# Designing a minibinder against a Nitrospirota surface-adhesin protein E-like domain-containing protein

Target sequence: MPVVLRPSRLVPSPSSVTDNRGSFFTLSLACVYGYWSLITLLFLSTVPAYAEWVAVEKDYLSPGRQTVYVEPDTIRREGNLVTLWQLIDFKWMQGNQGMGRLGFGPERFFSTKTHKQFDCEEKRLRLLAFTEYSQHMGTGISANGYVDKDHWLPVEPESISQALWEIACGKE

Starting binder sequence: MNFEIEDVKDFEAYAEKEGDRYVVKIDVIKKDGSEEELRVRVFKTLEEVKEMFKHLSRELVKNIIKKLIFLYQ

Computed backbone of the complex, before any changes:
């Protein structure tokens, strides 16, 4: 017979009364001093890094109706190949102008995330994923677009990809 | 991409068989006379290619070029 529940271990009456009285006094001092310090340390040690998106500011970029961001904490390196996430946030709503039925994403969006892989040796990139978002800063309803993961293109001088390649490949 | 949509003189969408797949491509003719080949989509069957081309228009092909320029910028 597999289950014997021992109520005296789960609900110790004499210990709880004694613990309550001593715990009330000692616990009050510990709550004021020890628990507050522990709560603060736990928040500091368990709070994830929320500096997720860093604006890309390069002299050769021509900012306009969009802002480009990178998420440095997600940059991954495997030899000469480096992946990162690009976010582009638009001032105005964007339309896909009928391309949605062709599988190029939703008809309306305010931001995009693109997963790019850079080749630091040959200075080339390919797309791994592309997602359009109904709201700013990669939020709201999302839809994935088509990417050709086998297609490599050169990184062009003075482009968004040039700025990201410099970040990815440590050329800053 | 090393050009903007304003640099485009003309374009043509087509498909080619590459191994056991069909690749939809766009040849872009730029105003300076140079050409670029853009890879748009890959399908397993010719029927899928025909379905895509049934819905293609010259305006949609231009919009695809704009999207690709944006994605690779």
């Amino acid at each position: 017979m597999p289950v014997v529940l021992r109520p005296s271990r789960l609900v110790p009456s004499p210990s709880s009364v004694t613990d309550n009285r001593g715990s009330f006094f000692t616990l009050s001092l510990a709550c004021v001093y020890g628990y507050w310090s522990l709560i603060t340390l736990l928040f500091l040690s368990t709070v994830p890094a929320y500096a997720e998106w860093v604006a890309v500011e390069k002299d050769y970029l021509s900012p306009g109706r969009q802002t480009v961001y990178v998420e440095p904490d997600t940059i991954r390196r495997e030899g000469n190949l480096v992946t990162l996430w690009q976010l582009i946030d638009f001032k105005w709503m964007q339309g896909n102008q009928g391309m949605g039925r062709l599988g190029f994403g939703p008809e309306r969006f305010f931001s995009t995330k693109t997963h790019k892989q850079f080749d630091c040796e040959e200075k080339r990139l390919r797309l791994l994923a592309f997602t359009e978002y109904s709201q700013h800063m990669g939020t709201g309803i999302s839809a994935n677009g088509y990417v050709d993961k086998d297609h490599w293109l050169p990184v062009e001088p003075e482009s968004i990809s040039q700025a990201l390649w410099e970040i990815a490949c440590g050329k800053e | 991409m090393n050009f903007e949509i304003e640099d485009v003189k003309d374009f043509e969408a087509y498909a080619e068989k590459e191994g056991d797949r069909y690749v939809v491509k766009i040849d872009v003719i730029k105003k300076d006379g140079s050409e670029e080949e853009l890879r748009v989509r890959v399908f397993k069957t010719l029927e899928e290619v025909k379905e895509m081309f049934k819905h293609l228009s010259r305006e949609l092909v231009k919009n695809i070029i704009k999207k690709l320029i944006f994605l690779y910028q």

Every structure and binding effect described here was computed rather than measured.

## The binder's second helix and third strand

The first candidate changed binder valine 42 to asparagine and lysine 67 to asparagine, and ranked lower than the starting design. Position 42 only grazed target Tyr146 either way. Lys67, on the second helix, had formed a salt bridge with target Glu132 and a hydrogen bond with target Asn96. The shorter, neutral asparagine made neither, which probably contributed to the decline.

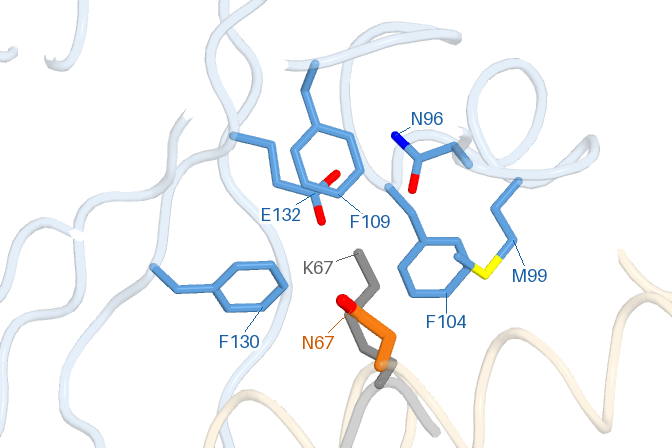
Binder lysine 67 (gray) to asparagine (orange), with target residues including Asn96, Met99 and Glu132 in blue. Dashes in these pictures mark polar contacts in a single prediction; the text counts only contacts that most of the models share.

Changing methionine 1 to histidine and lysine 67 to serine made predicted binding far weaker than at the start. No reliable pose emerged. Since Met1 had only brushed the target, the loss of lysine's charge and reach seemed the likelier cause.

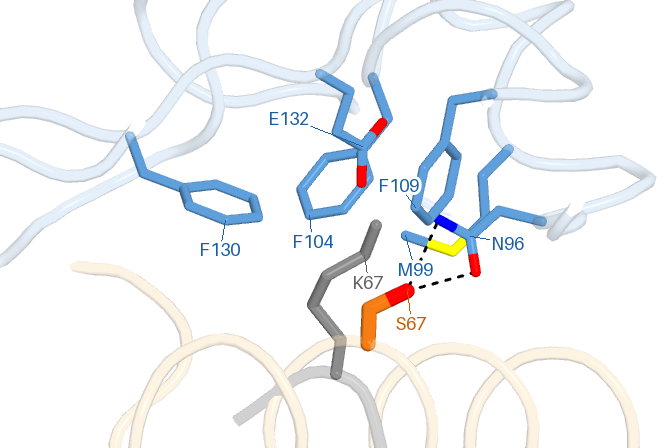
Lysine 67 to serine, near target Asn96, Met99 and Glu132.

With leucine 60 to lysine and asparagine 63 to threonine, predicted binding was essentially unchanged, and the starting design was retained. Both new side chains lay against target Met99, while Asn63's hydrogen bonds to target Gln97 disappeared, suggesting that they were dispensable.

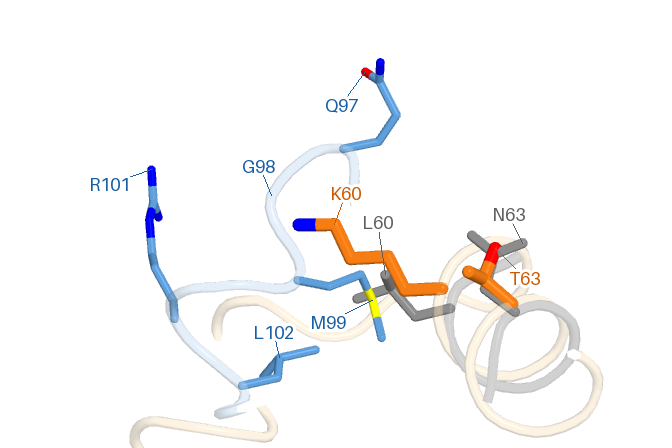
Leucine 60 to lysine and asparagine 63 to threonine, beside target Gln97, Gly98 and Met99.

The next candidate combined valine 42 to serine, histidine 55 to phenylalanine, leucine 60 to isoleucine and asparagine 63 to glutamate. It ranked higher and became the best design so far. Glu63 rested against target Gln97 and Met99 without the former hydrogen bonds, and the other new residues made only glancing contact. The binder shifted, but these contacts did not explain the gain.

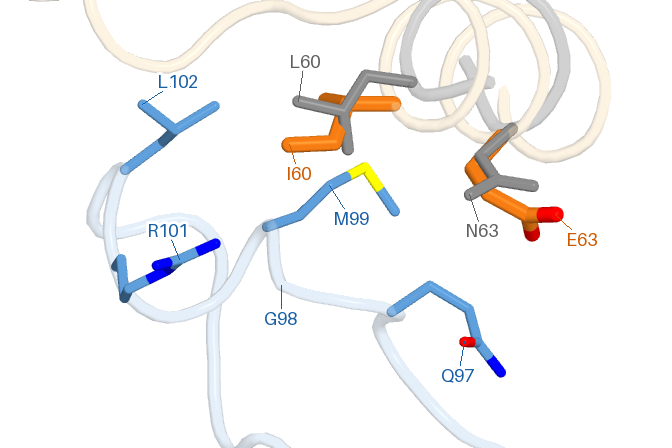
Asparagine 63 to glutamate and leucine 60 to isoleucine, beside target Gln97, Met99 and Leu102.

## The C-terminal end and the third strand

On that background, lysine 62 to leucine and tyrosine 72 to phenylalanine improved predicted binding, and both were carried forward. Position 62 had no lasting contact with the target. Phe72 kept tyrosine's contacts with target Leu127, Leu153 and Ser161 and added Leu125 and His151. Removing the hydroxyl probably let the ring settle better into this leucine-rich patch.

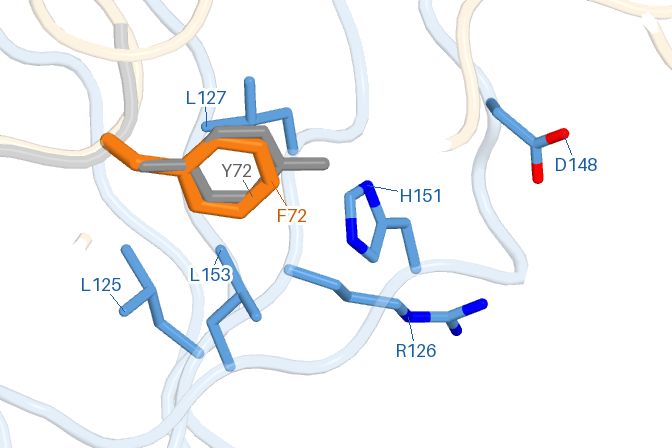
Tyrosine 72 to phenylalanine, among target Leu125, Leu127, His151 and Leu153.

Arginine 41 to lysine, paired with leucine 71 to serine, sent computed binding sharply down from the best design so far. The binder could not be placed with confidence. Arg41 had reached the backbone of target Leu102, and Leu71 had covered target Leu127 and Phe130. A small polar serine would cover those hydrophobic residues poorly, although either replacement could have contributed.

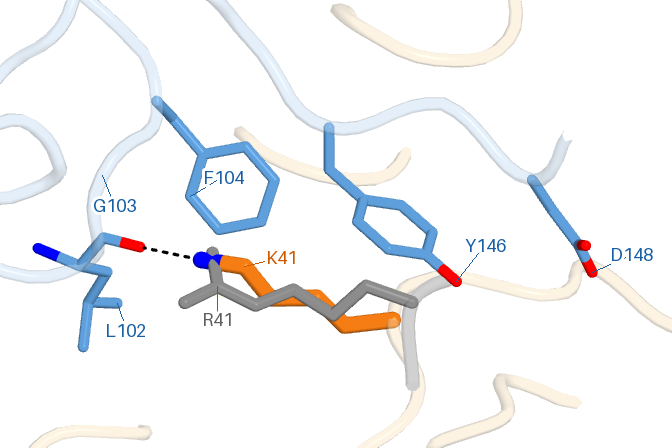
Arginine 41 to lysine, near target Leu102, Tyr146 and Asp148.

A candidate carrying leucine 38 to alanine, glutamate 63 to alanine, isoleucine 64 to valine and glutamine 73 to methionine ranked far lower. Ala38 lost contact with target His151, as did binder Arg39, and Ala63 no longer reached target Gln97. Val64 gained target Met99, and Met73 kept its backbone hydrogen bonds while meeting target Ile160. These gains apparently could not offset the trimming of side chains.

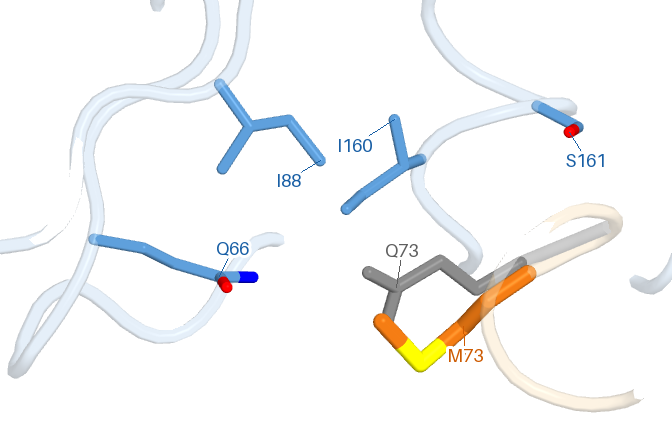
Glutamine 73 to methionine, near target Gln66, Ile160 and Ser161.

After lysine 67 to threonine and phenylalanine 72 to tyrosine, predicted binding was greatly reduced. No dependable pose was available, but the pair removed the charge facing target Glu132 and returned a hydroxyl to the ring that had sat among the target's leucines. Both were plausible costs.

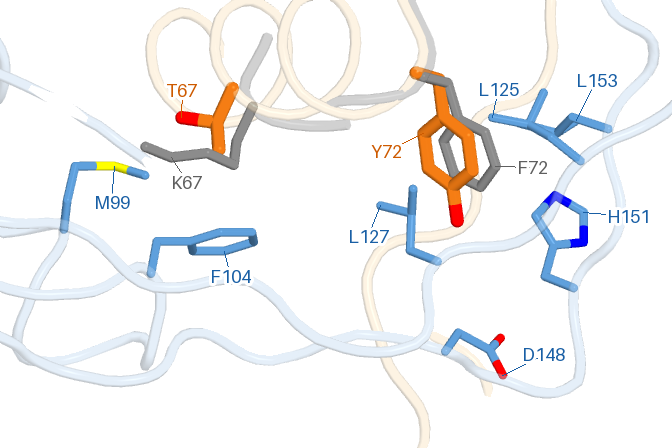
Phenylalanine 72 to tyrosine and lysine 67 to threonine, with target Met99, Leu125, Leu127 and Leu153.

When arginine 41 to histidine was combined with phenylalanine 70 to leucine, computed binding went up, giving a new best design so far. His41 stayed against target Tyr146 but hydrogen-bonded to the backbone of target Val147 instead of Leu102. Leu70 kept target Ile88 and Phe90 and released Thr112. In the shifted pose, binder Phe43 also met target Tyr146. The smaller side chains may have let the third strand lie closer to this target loop, though their effects were not separated.

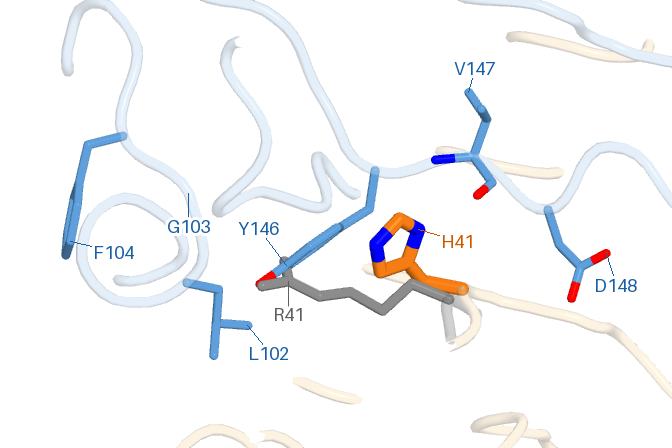
Arginine 41 to histidine, near target Leu102, Tyr146 and Val147.

## The margins of the interface and the target's loops

Changing valine 23 to lysine and leucine 56 to lysine in this design made predicted binding much weaker and left the pose uncertain. The original residues had only skimmed target Asp148 and Leu102, respectively, so lost contacts explained little. Charges at these hydrophobic positions may instead have disturbed the binder's own fold.

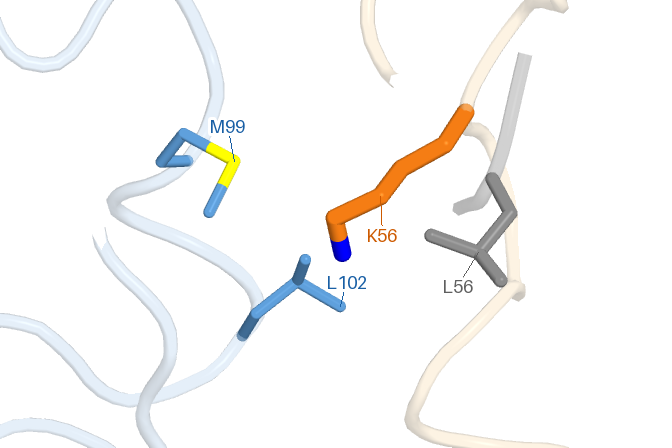
Leucine 56 to lysine, superimposed on the earlier design's pose, near target Met99 and Leu102.

Together, leucine 38 to asparagine, arginine 39 to histidine, methionine 52 to isoleucine and glutamine 73 to tryptophan ranked far below the best design so far. Arg39 had formed salt bridges with target Asp148 and Asp150, whereas His39 only touched and hydrogen-bonded to Asp148. Asn38 largely withdrew from target His151, and Ile52 stayed on target Leu102. Trp73 gained target Leu61 and Ser159 but lost a hydrogen bond to target Gln66. The loosened hold on the acidic loop was a likely cause.

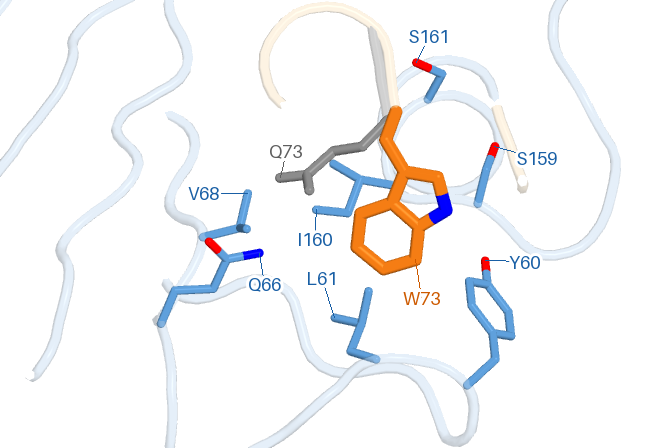
Glutamine 73 to tryptophan, among target Leu61, Gln66, Ser159, Ile160 and Ser161.

The combination of histidine 41 to arginine, phenylalanine 55 to histidine, valine 61 to threonine and phenylalanine 72 to tyrosine reduced predicted binding. Arg41 switched back from target Val147 to Leu102, His55 lost target Leu102, and Tyr72 lost target Leu125 and its backbone hydrogen bond to Ser161. Position 61 stayed clear of the target. The result suggested that the displaced residues were useful as a group, without singling out one.

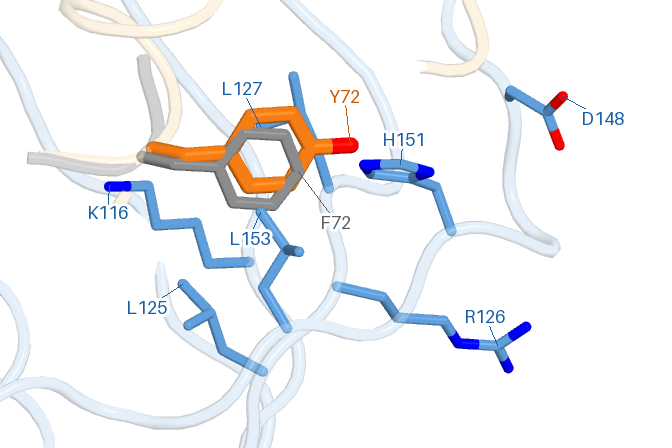
Phenylalanine 72 to tyrosine, among target Leu125, Arg126, Leu127 and Leu153.

## The helix face opposite target Met99 and Glu132

With lysine 67 to threonine and leucine 70 to tyrosine, computed binding went down. Tyr70 added contact with target Phe109 and hydrogen bonds to Thr112 and Glu132, while Thr67 kept target Phe130 but lost the salt bridge. The binder also shifted and loosened its contact with target His151. Neutral hydrogen bonds apparently did not make up for these losses.

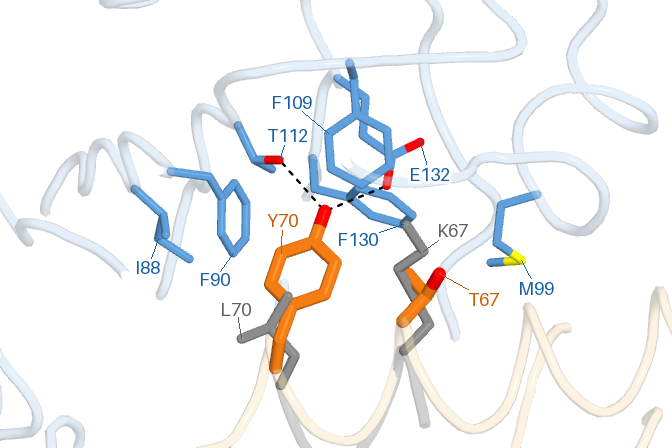
Leucine 70 to tyrosine and lysine 67 to threonine, near target Ile88, Phe90, Thr112 and Glu132.

Phenylalanine 55 to glutamine and lysine 67 to leucine gave a candidate that ranked lower than the best design so far. Gln55 kept target Leu102 but lost Arg101. Leu67 lay against target Phe130 as lysine had, yet could not pair with Glu132, suggesting that hydrophobic contact supplied only part of what this position needed.

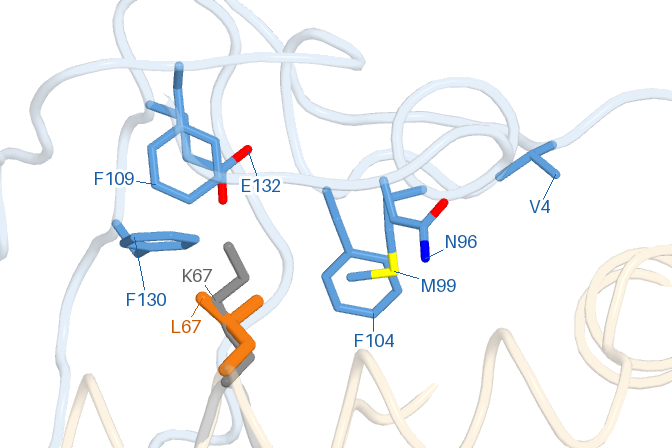
Lysine 67 to leucine, near target Met99, Phe130 and Glu132.

Another candidate joined histidine 41 to arginine, phenylalanine 43 to tyrosine, glutamate 63 to asparagine and lysine 67 to threonine, and its predicted binding was weaker. Arg41 and Asn63 hydrogen-bonded to the target's backbone, and Thr67 to target Asn96. However, the salt bridge to target Glu132 and the hydrogen bond to Val147 were gone, and Tyr43 scarcely reached target Tyr146. These losses seemed to outweigh the new bonds.

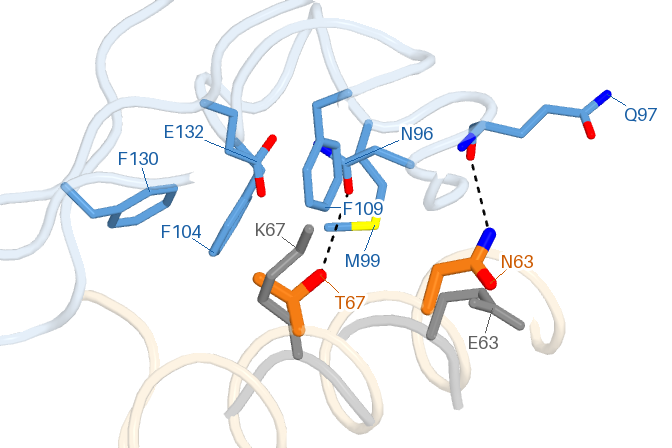
Lysine 67 to threonine and glutamate 63 to asparagine, near target Asn96, Gln97 and Glu132.

Following phenylalanine 55 to histidine, isoleucine 60 to asparagine, glutamate 63 to leucine and lysine 67 to glutamate, computed binding went down steeply. No trustworthy pose was obtained. Repulsion between binder Glu67 and target Glu132 was a reasonable explanation, although the other replacements may have added to it.

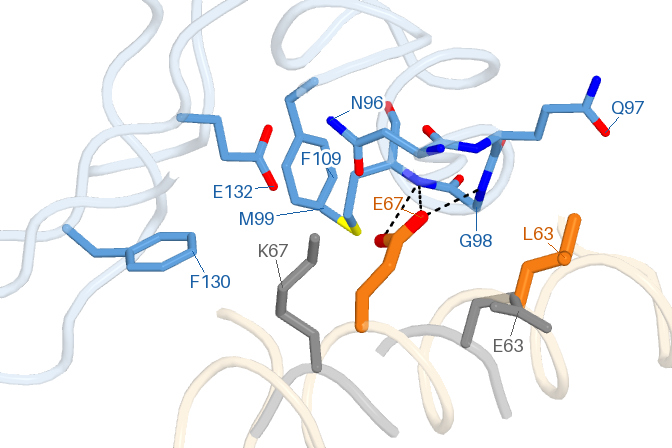
Lysine 67 to glutamate and glutamate 63 to leucine, near target Gln97, Met99 and Glu132.

The candidate with isoleucine 60 to tyrosine and lysine 67 to phenylalanine ranked far lower than the best design so far. Its placement was unresolved. The rings may have crowded the helix face near target Met99, and phenylalanine offered no charge to target Glu132.

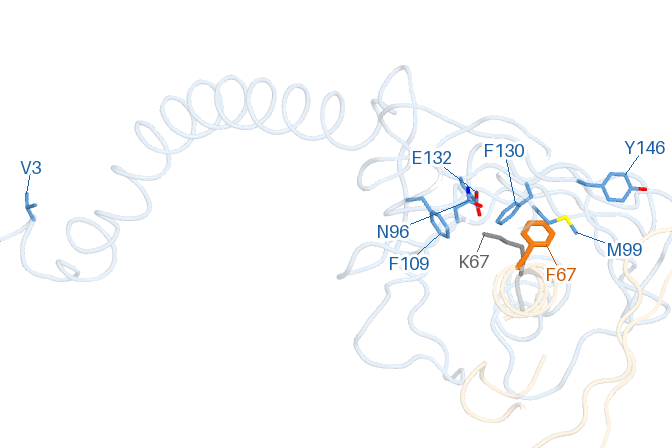
Lysine 67 to phenylalanine, near target Met99, Phe109, Phe130 and Glu132.

## The interface as a whole

The best design overall was the one formed by arginine 41 to histidine and phenylalanine 70 to leucine. It also carried Ser42, Phe55, Ile60, Leu62, Glu63 and Phe72 from earlier candidates, and ranked far higher than the starting design.

Final binder sequence: MNFEIEDVKDFEAYAEKEGDRYVVKIDVIKKDGSEEELRVHSFKTLEEVKEMFKFLSREIVLEIIKKLILLFQ

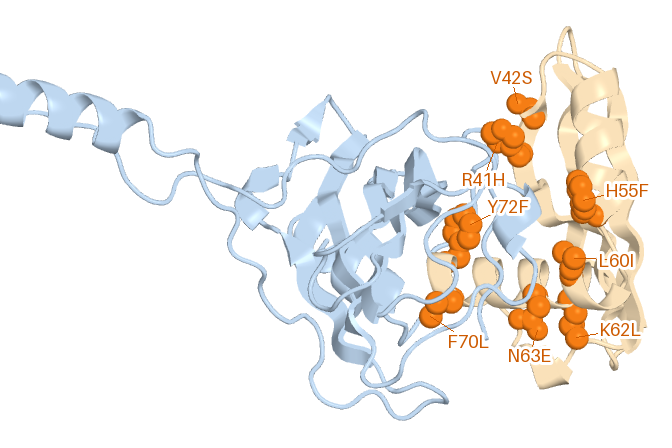
The final complex, with the target pale blue, the binder pale orange and side chains that differ from the start as orange spheres.

The predictions favored a hydrophobic end to the second helix: Leu70 against target Ile88 and Phe90, Leu71 against target Leu127 and Phe130, and Phe72 among target Leu125, Leu127 and Leu153. Just beyond, Gln73 hydrogen-bonded to target Gln66 and Ser161. Binder Met52, Phe55, Glu63 and Ile64 covered the target's surface around Met99 and Leu102.

Along the third strand, they favored a close fit to the target's acidic loop. Arg39 paired with target Asp148 and Asp150, Val40 and His41 hydrogen-bonded to the loop's backbone, and Leu38 and Phe43 lay against target His151 and Tyr146, respectively. They also favored a long, positive side chain at binder position 67, facing target Glu132. Every candidate lacking Lys67 ranked lower, though none changed it alone.

With the caution that replacements always came in groups, the predictions argued against removing the charge at binder position 39 or 67, putting polar groups at 71 or 72, shrinking Leu38, or introducing charge at the hydrophobic positions 23 and 56.